Designing a minibinder against carboxymethylenebutenolidase

Carboxymethylenebutenolidase, here from Gammaproteobacteria, is an enzyme that opens a lactone ring during the breakdown of aromatic compounds. The site considered here poses a mixed chemical problem. Nonpolar side chains from several helices sit beside an exposed strand whose backbone can still form hydrogen bonds, and charged and aromatic residues surround them. A binder has to cover the greasy surface, pair with the strand and satisfy the polar rim, all with one small fold. Everything said here about structure and binding is calculated; none of it has been measured.

Target sequence: MLAPDVFWRQSPGVELAYEGDDMETAFRLVGEIDFSVAVKDLASTVRALRRRPECDGSVASLGYCMGGILSYLAGIESGADRVVSFYPGGIHRHLDKAARLTVPAQFHFAGNDGHITDAHVDEARRAFFGRGDVGIHVYDGADHGFNCWARSAYHRHAAALSHGRVLTFLEGGSP

Starting binder sequence: GEEPLSPEELRELLSRARSLSELLERLRQRAPRVPRNSLVEVRFRLGGRNFYVVIIRYGDFVTFLIAR

Co-folded model of the target and the binder:
Amino acid sequence: MLAPDVFWRQSPGVELAYEGDDMETAFRLVGEIDFSVAVKDLASTVRALRRRPECDGSVASLGYCMGGILSYLAGIESGADRVVSFYPGGIHRHLDKAARLTVPAQFHFAGNDGHITDAHVDEARRAFFGRGDVGIHVYDGADHGFNCWARSAYHRHAAALSHGRVLTFLEGGSP
Amino acid sequence: GEEPLSPEELRELLSRARSLSELLERLRQRAPRVPRNSLVEVRFRLGGRNFYVVIIRYGDFVTFLIAR
Repeated sequence: MLAPDVFWRQSPGVELAYEGDDMETAFRLVGEIDFSVAVKDLASTVRALRRRPECDGSVASLGYCMGGILSYLAGIESGADRVVSFYPGGIHRHLDKAARLTVPAQFHFAGNDGHITDAHVDEARRAFFGRGDVGIHVYDGADHGFNCWARSAYHRHAAALSHGRVLTFLEGGSP
Repeated sequence: GEEPLSPEELRELLSRARSLSELLERLRQRAPRVPRNSLVEVRFRLGGRNFYVVIIRYGDFVTFLIAR
């Protein structure tokens, strides 16, 4: 019987389970995020989620800041079927992989982001030129972290608008 | 900052969501309280549909996987 529950699972991936005797070291390695390790952990997790009862096999990734880069990489390397990425600081360093992103994606950038310049956003626009399944949204007046739990950066209008875009996108709507 | 939630506390807070919209809002608001270097799976039924959400925190950064 399925229950609407949260299950705690401190299992960062297959590789960590393989080394089972040193949980503190295993968690430290996962916590010191190497993108190559994180991408593998996400791939294992995506495979497990696809096997869940009554799941239709569709897995979306969603992430914020550096987690936004990881969400993007999950669409390329980890088998995620849709990508949502918020203010992915450092995305310009990973746009060489853009042609390998063959699933729908929705990117949300802050217009007043101290970490992601207009030039970086333009690089993303160029990297996804001609991709009708990739949306790039910029929120004027919003700062880095506008959708984040940090209250000083929270931007009510941008958070509300992006929330609606994410919901429709996750249900198969426009990027 | 806010203190990390136990898995049981996180489960209780997220299990109250009555829509995907509310779930995503709660996830956005609670991300800083997910224990560092952890993976938490939320399993949940909304409107006759199952949702599985995995919250993965690596250091200070959070990624979610959402399956339906």

The starting binder has two helices followed by three strands. Its third strand pairs with target strand 57–64, its second helix lies near H163 and L167, and its first two strands run past R52 and E54. Each trial below is compared with the parent sequence, meaning the best design so far.

Trial 1 combines S21K/R28L on helix 2 with L65G on strand 3. Binding is predicted to weaken greatly, so the parent sequence stays. In the parent, S21 hydrogen-bonds to H163, R28 hydrogen-bonds to N147, and L65 fills a nonpolar patch formed by L42, T45, V46, L49, V59 and S61. The model finds no dependable placement for the variant, so its new contacts cannot be read. Glycine has no side chain to fill that patch, which may be part of the problem.

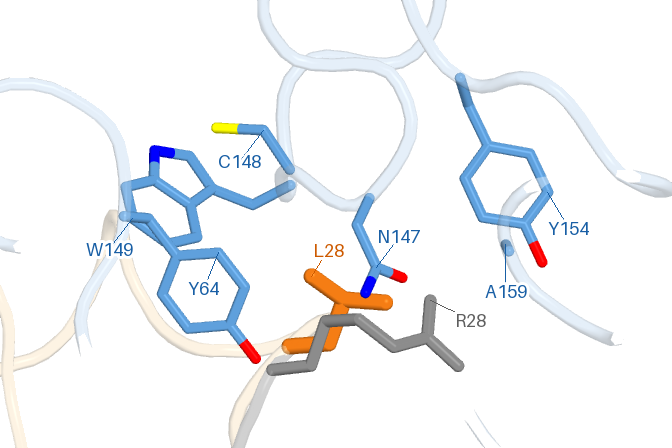
R28L, with the variant laid onto the earlier design's pose: old side chain gray, new one orange, and target residues including Y64, N147 and C148 blue. Each close-up shows one of several predicted models, with close polar atoms joined by dashes; only those that persist from model to model count as bonds in the text.

Trial 2 tests R11E on helix 1, R28W on helix 2 and R45K on strand 1. Predicted affinity falls, and the parent sequence is kept. E11 still lies against the target's V6, as R11 does. W28 gives up N147 but gains a hydrogen bond to Y64 and contacts with C148 and H163. K45 loses the salt bridge that R45 makes with E54 and ends up loosely near M1 and L2. That lost charge pair is one possible cause, but the three replacements cannot be separated.

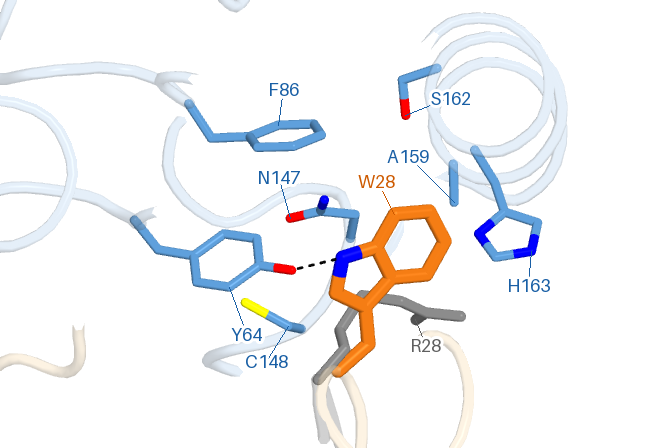
R28W near the target's Y64, N147, C148 and H163.

Trial 3 brings together R28A on helix 2 and I66F/R68I on strand 3. The combination is predicted to weaken binding by a wide margin, and nothing is carried forward. In the parent, I66 pairs backbone to backbone with A60. R68 does the same with D56, and its side chain also hydrogen-bonds to the backbone of L170. No reliable pose emerges for the variant. Isoleucine cannot form the side-chain hydrogen bond that arginine makes, a plausible but unisolated reason.

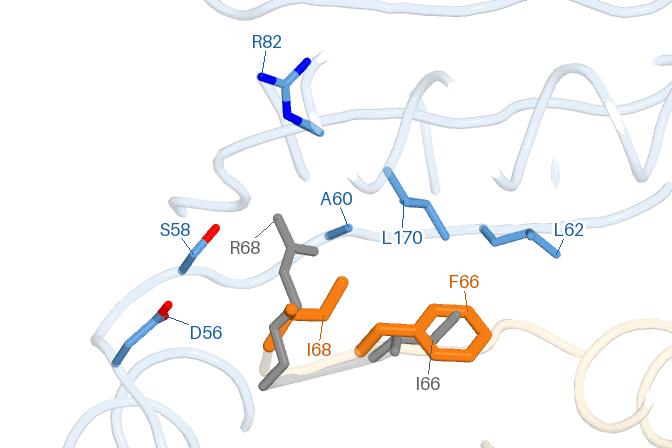
R68I and I66F near the target's D56, A60, L62 and L170.

Trial 4 joins L10I on helix 1, F44P on strand 1 and R68H at the end of strand 3. Predicted affinity falls steeply; the parent sequence is unchanged. L10 only grazes V6 and F44 has no steady contact with the target, so neither gives up much at the interface. R68 does have contacts to lose, at D56 and L170, but the variant again lacks a trustworthy pose. Proline fits poorly within a strand, so F44P may be disturbing the binder's own fold.

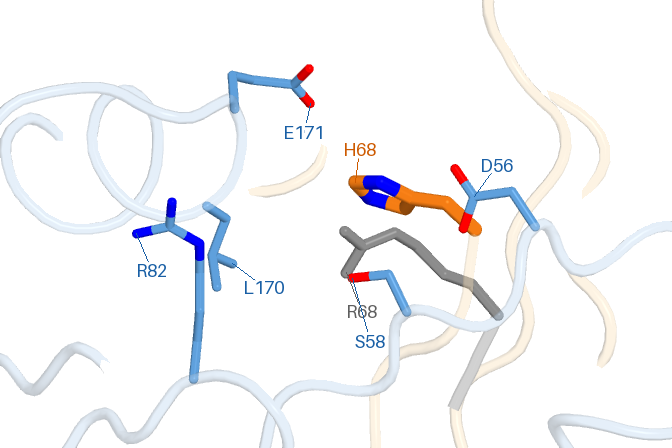
R68H near the target's D56, S58, L170 and E171.

Trial 5 pairs R11M on helix 1 with L24D on helix 2 and L39I on strand 1. It is predicted to diminish binding severely, leaving the parent sequence in place. M11 keeps the contact with V6, and I39 keeps the backbone pairing with R9 but not the side-chain contact. L24 sits loosely among H163, V166, L167 and L170, whereas D24 lies against Y64. The binder also shifts, and S21 loses its side-chain hydrogen bond to H163. An acidic side chain is probably a poor match for that largely nonpolar helix.

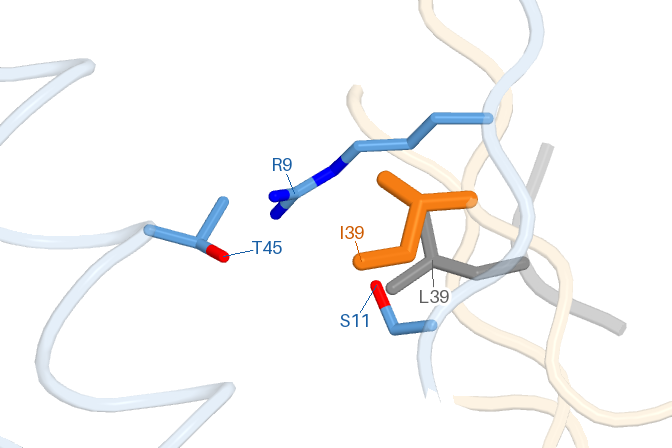
L39I near the target's R9, S11 and T45.

Trial 6 places P7W and L14V together on helix 1. Binding is predicted to drop far below that of the parent sequence, which remains. P7 rests on the target's W8, but W7 finds no steady partner, and residue 14 has none before or after. Elsewhere, the S21 side chain loses its hydrogen bond to H163 and P32 leaves W149, while I66 gains L62. The larger aromatic ring therefore brings no visible benefit, though these contacts alone do not explain so large a fall.

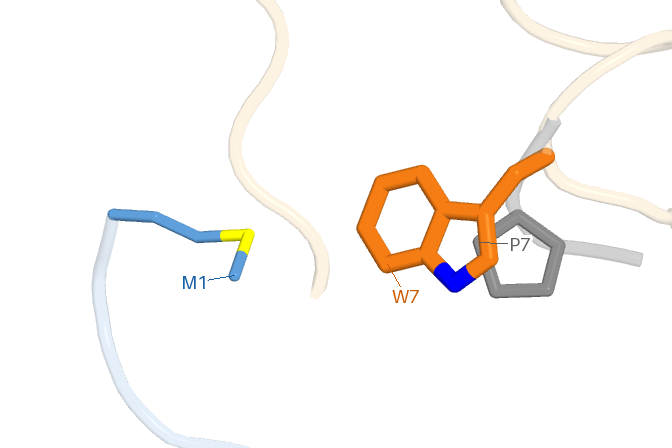
P7W, with the old binder laid onto the new pose, near the target's M1.

Trial 7 introduces S21T on helix 2 and N50H/Y58K on strand 2. The predicted loss of affinity is large, and the parent sequence stands. T21 still touches L167 but makes neither of the hydrogen bonds S21 forms with H163. H50 stays beside E54 without the hydrogen bond N50 makes. K58 loses Y58's contacts with A38 and L70, while R68 gains a salt bridge with E171. A charged lysine is likely to suit the nonpolar surface around A38 and L70 badly.

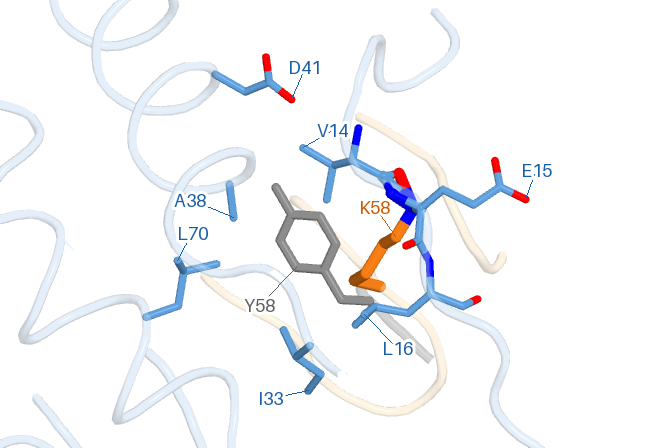
Y58K near the target's A38, D41 and L70.

Trial 8 consists of F44S on strand 1, N50F on strand 2 and L65Y on strand 3. Binding is again predicted to be much weaker, with no change to the parent sequence. Residue 44 has no steady target contact in either form. F50 remains against E54 but loses the hydrogen bond. Y65 keeps L42 and S61 but loses T45, V46, L49 and V59. Tyrosine is larger and more polar than leucine, which may explain its poorer fit in this patch.

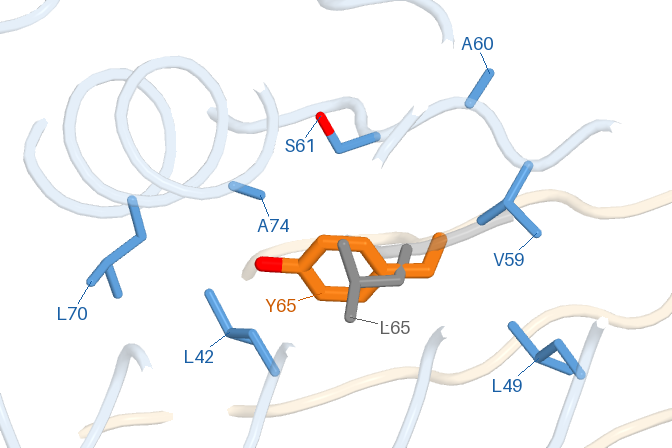
L65Y near the target's L42, L49, V59 and S61.

Trial 9 uses R28A on helix 2, N37D in the loop before strand 1 and E41P on that strand. Predicted affinity falls sharply, and the parent sequence is retained. A28 trades N147 for Y64, and D37 only skirts R9, Q10 and S11. E41 pairs through its backbone with F7 and forms a salt bridge with R52; P41 does neither, and the binder shifts. Proline has no charge to offer R52, so E41P is a reasonable suspect, though not an isolated one.

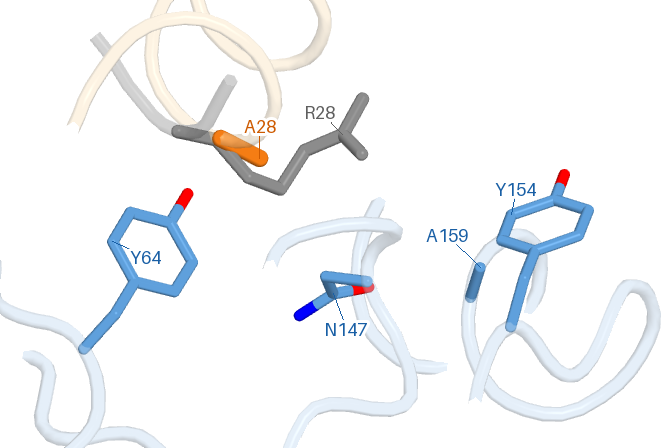
R28A near the target's Y64 and N147.

Trial 10 changes R26Q on helix 2 and R57S/Y58F on strand 2. Binding is predicted to strengthen, so Q26, S57 and F58 enter the parent sequence. Residue 26 has no steady target contact before or after, and S57 is only marginally near W8. F58 keeps A38 and L70 and adds V14, L16, D41 and L42. The binder also shifts, bringing L24 against V166 and R49 into a salt bridge with D56. Losing tyrosine's hydroxyl plausibly suits this mostly nonpolar pocket, although the trial does not isolate Y58F.

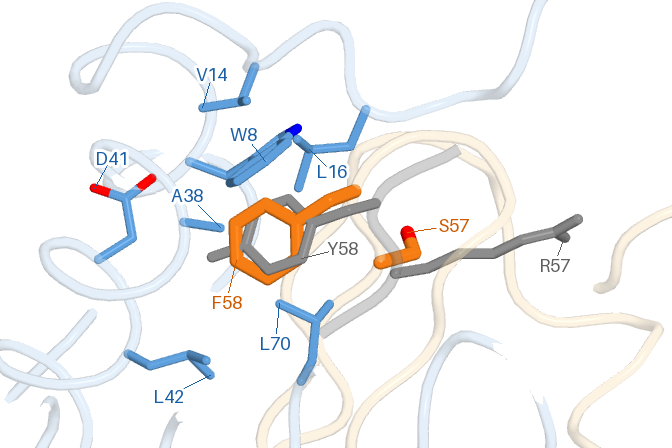
Y58F and R57S, with the old binder laid onto the new pose, near the target's W8, A38, D41, L42 and L70.

Trial 11 makes P7R on helix 1, S21F on helix 2 and Y52I on strand 2. The result is a predicted decline in affinity, and the parent sequence keeps its place. R7 gains a hydrogen bond to the backbone of V6. F21 reaches F86, H163, V166 and L167, but cannot make S21's hydrogen bond to H163. I52 keeps L49, R52 and C55 and loses Y52's hydrogen bond to the backbone of P53. L20 and L24 also lose contacts on the target helix. Losing the polar link at H163 may outweigh the added nonpolar contact.

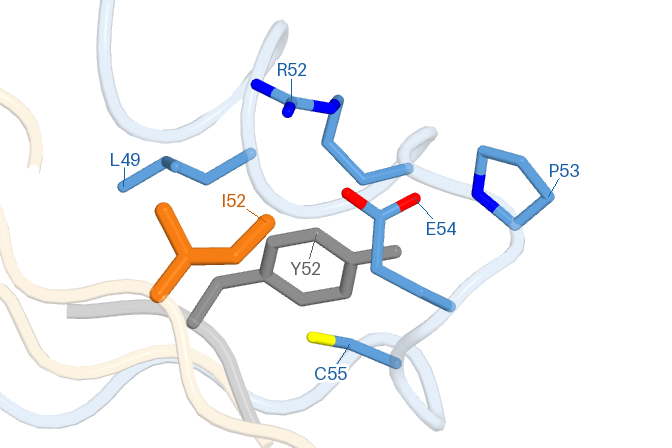
Y52I near the target's L49, R52, P53 and C55.

Trial 12 carries I56L/F58W on strand 2 and V62I on strand 3. Predicted affinity holds about level, so the parent sequence is not replaced. L56 adds D41 and L42 to the existing contact with T45. W58 keeps A38, D41, L42 and L70, exchanges V14 and L16 for P12, and hydrogen-bonds to D41. I62 remains at the margin near G63 and G67. A second large aromatic side chain thus seems tolerable at 58, with gains and losses roughly in balance.

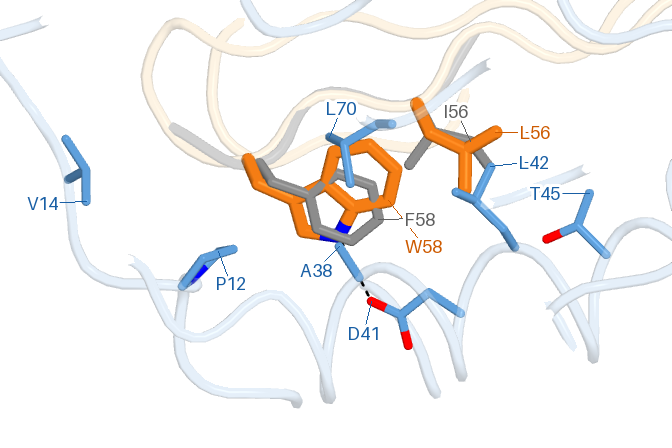
F58W and I56L near the target's A38, D41, L42, T45 and L70.

Trial 13 applies R28A on helix 2 and Y52V on strand 2. The pair is predicted to boost binding, and both A28 and V52 are carried forward. A28 keeps the contact with Y64 and adds a hydrogen bond from its own backbone. V52 keeps L49 and C55 but loses R52 and the hydrogen bond to P53. R45 and R49 also lose their salt bridges with E54 and D56. The gain comes despite those polar losses, and the contacts do not clearly explain it.

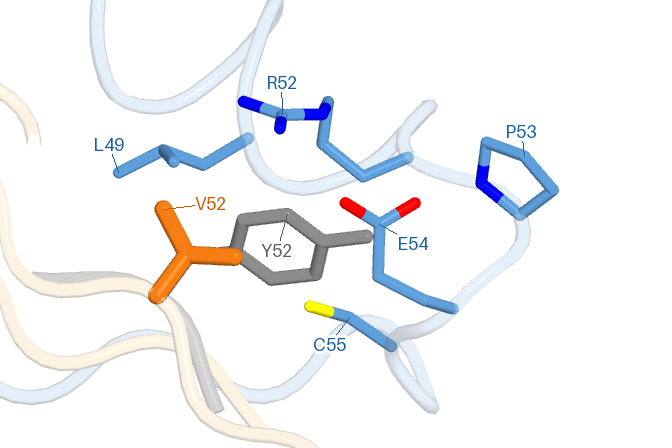
Y52V near the target's L49, R52, P53 and C55.

Trial 14 puts L20A on helix 2 alongside R43L on strand 1 and I66V on strand 3. Binding is predicted to suffer heavily, and the parent sequence is untouched. A20 hardly reaches L167, which L20 covers. R43 sits near the like-charged R52, while L43 moves against E54. V66 keeps the backbone pairing with A60 but loses the side-chain contact with L62. Trimming nonpolar side chains at 20 and 66 gives up greasy contact, a likely but shared cause.

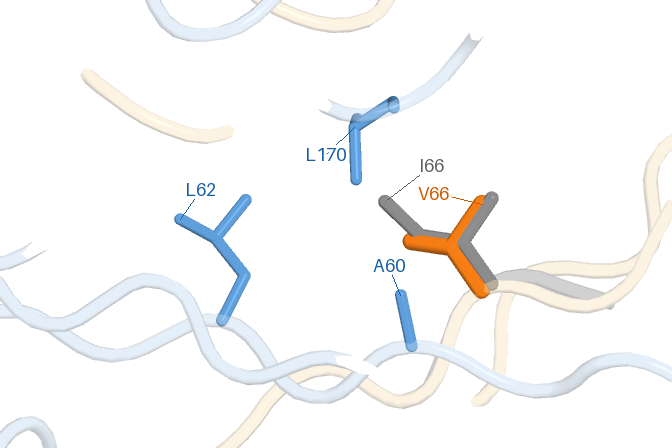
I66V near the target's A60, L62 and L170.

Trial 15 alters strand 3 alone, with T63L/F64A/I66N. Predicted affinity collapses relative to the parent sequence, which stays. In the parent, T63 touches L42, F64 covers L62 and Y64, and I66 reaches L62; F64 and I66 also pair through their backbones with L62 and A60. The variant has no dependable pose. Alanine is much smaller than phenylalanine and asparagine is polar, so both probably serve this nonpolar surface less well.

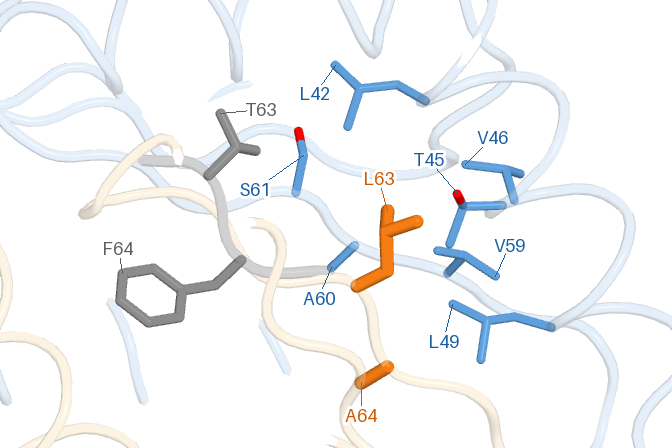
T63L and F64A, with the variant laid onto the earlier design's pose, near the target's L42, L49, V59 and S61.

Trial 16 sets L27I on helix 2 beside L39E on strand 1 and T63I on strand 3. Predicted affinity rises, and I27, E39 and I63 join the parent sequence. I27 keeps L62 and adds Y64. E39 is only loosely near W8, which L39 covers. I63 keeps L42 and gains L70 and S71, while F61 reaches V30. Isoleucine's larger nonpolar side chain plausibly helps at 63, but the three replacements arrive together.

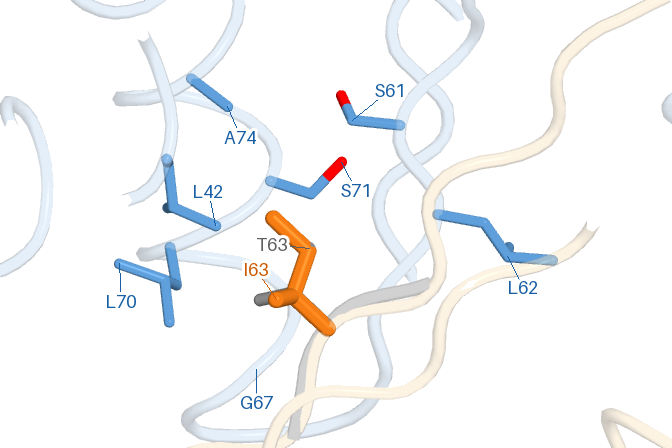
T63I near the target's L42, L70, S71 and A74.

The last parent sequence is the overall best, with predicted binding far stronger than that of the starting design. It carries R26Q/L27I/R28A/L39E/Y52V/R57S/Y58F/T63I.

Final binder sequence: GEEPLSPEELRELLSRARSLSELLEQIAQRAPRVPRNSEVEVRFRLGGRNFVVVIISFGDFVIFLIAR

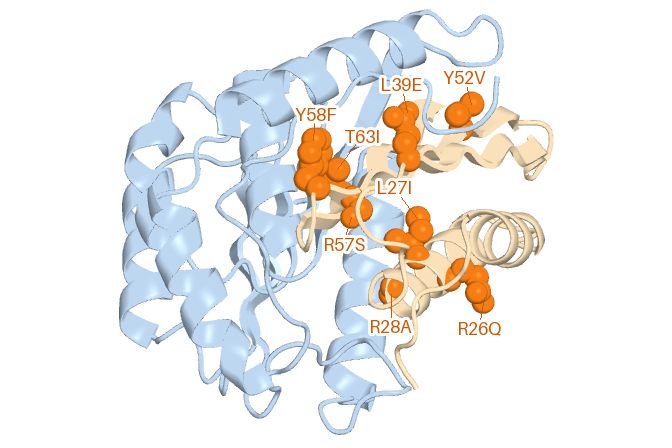
The whole final complex, with the target pale blue, the binder pale orange, and the side chains that differ from the start shown as orange spheres.

What this target wants, as far as the predictions go, is a nonpolar core framed by strand pairing and a few well-placed polar groups. They favor an aromatic side chain at 58, where F58 covers A38, L42 and L70 and tryptophan fares about as well, while lysine appears only in a heavily weakened variant. They also favor nonpolar side chains at 61, 63 and 65. At 65, leucine is the safe choice, since glycine and tyrosine both occur in large losses. At 63, isoleucine belongs to an improved trio, whereas leucine has been tried only alongside two disruptive-looking changes and remains unresolved.

Along strand 3, F64 and I66 pair with L62 and A60, and R68 pairs with D56, G57 and S58. Keeping all three is the cautious course. On helix 2, nonpolar residues at 20, 24 and 27 suit L62, Y64, V166, L167 and L170, while S21 supplies a hydrogen bond to H163 that no tested substitute preserves. Alanine at 28 depends on its company: it appears in both weakened and improved variants. Position 52 is similarly unsettled, with valine in a gain and isoleucine in a loss.

At the rim, the predictions favor E41 opposite R52, R36 opposite E15, E2 opposite R151, and N50 bonding to the backbone of E54. It seems wise to avoid proline in strand 1, charge in the greasy pocket, and cutting back the nonpolar side chains that fill it. R43 still sits near the like-charged R52; leucine there has been tried only within a losing trio, so that position remains open.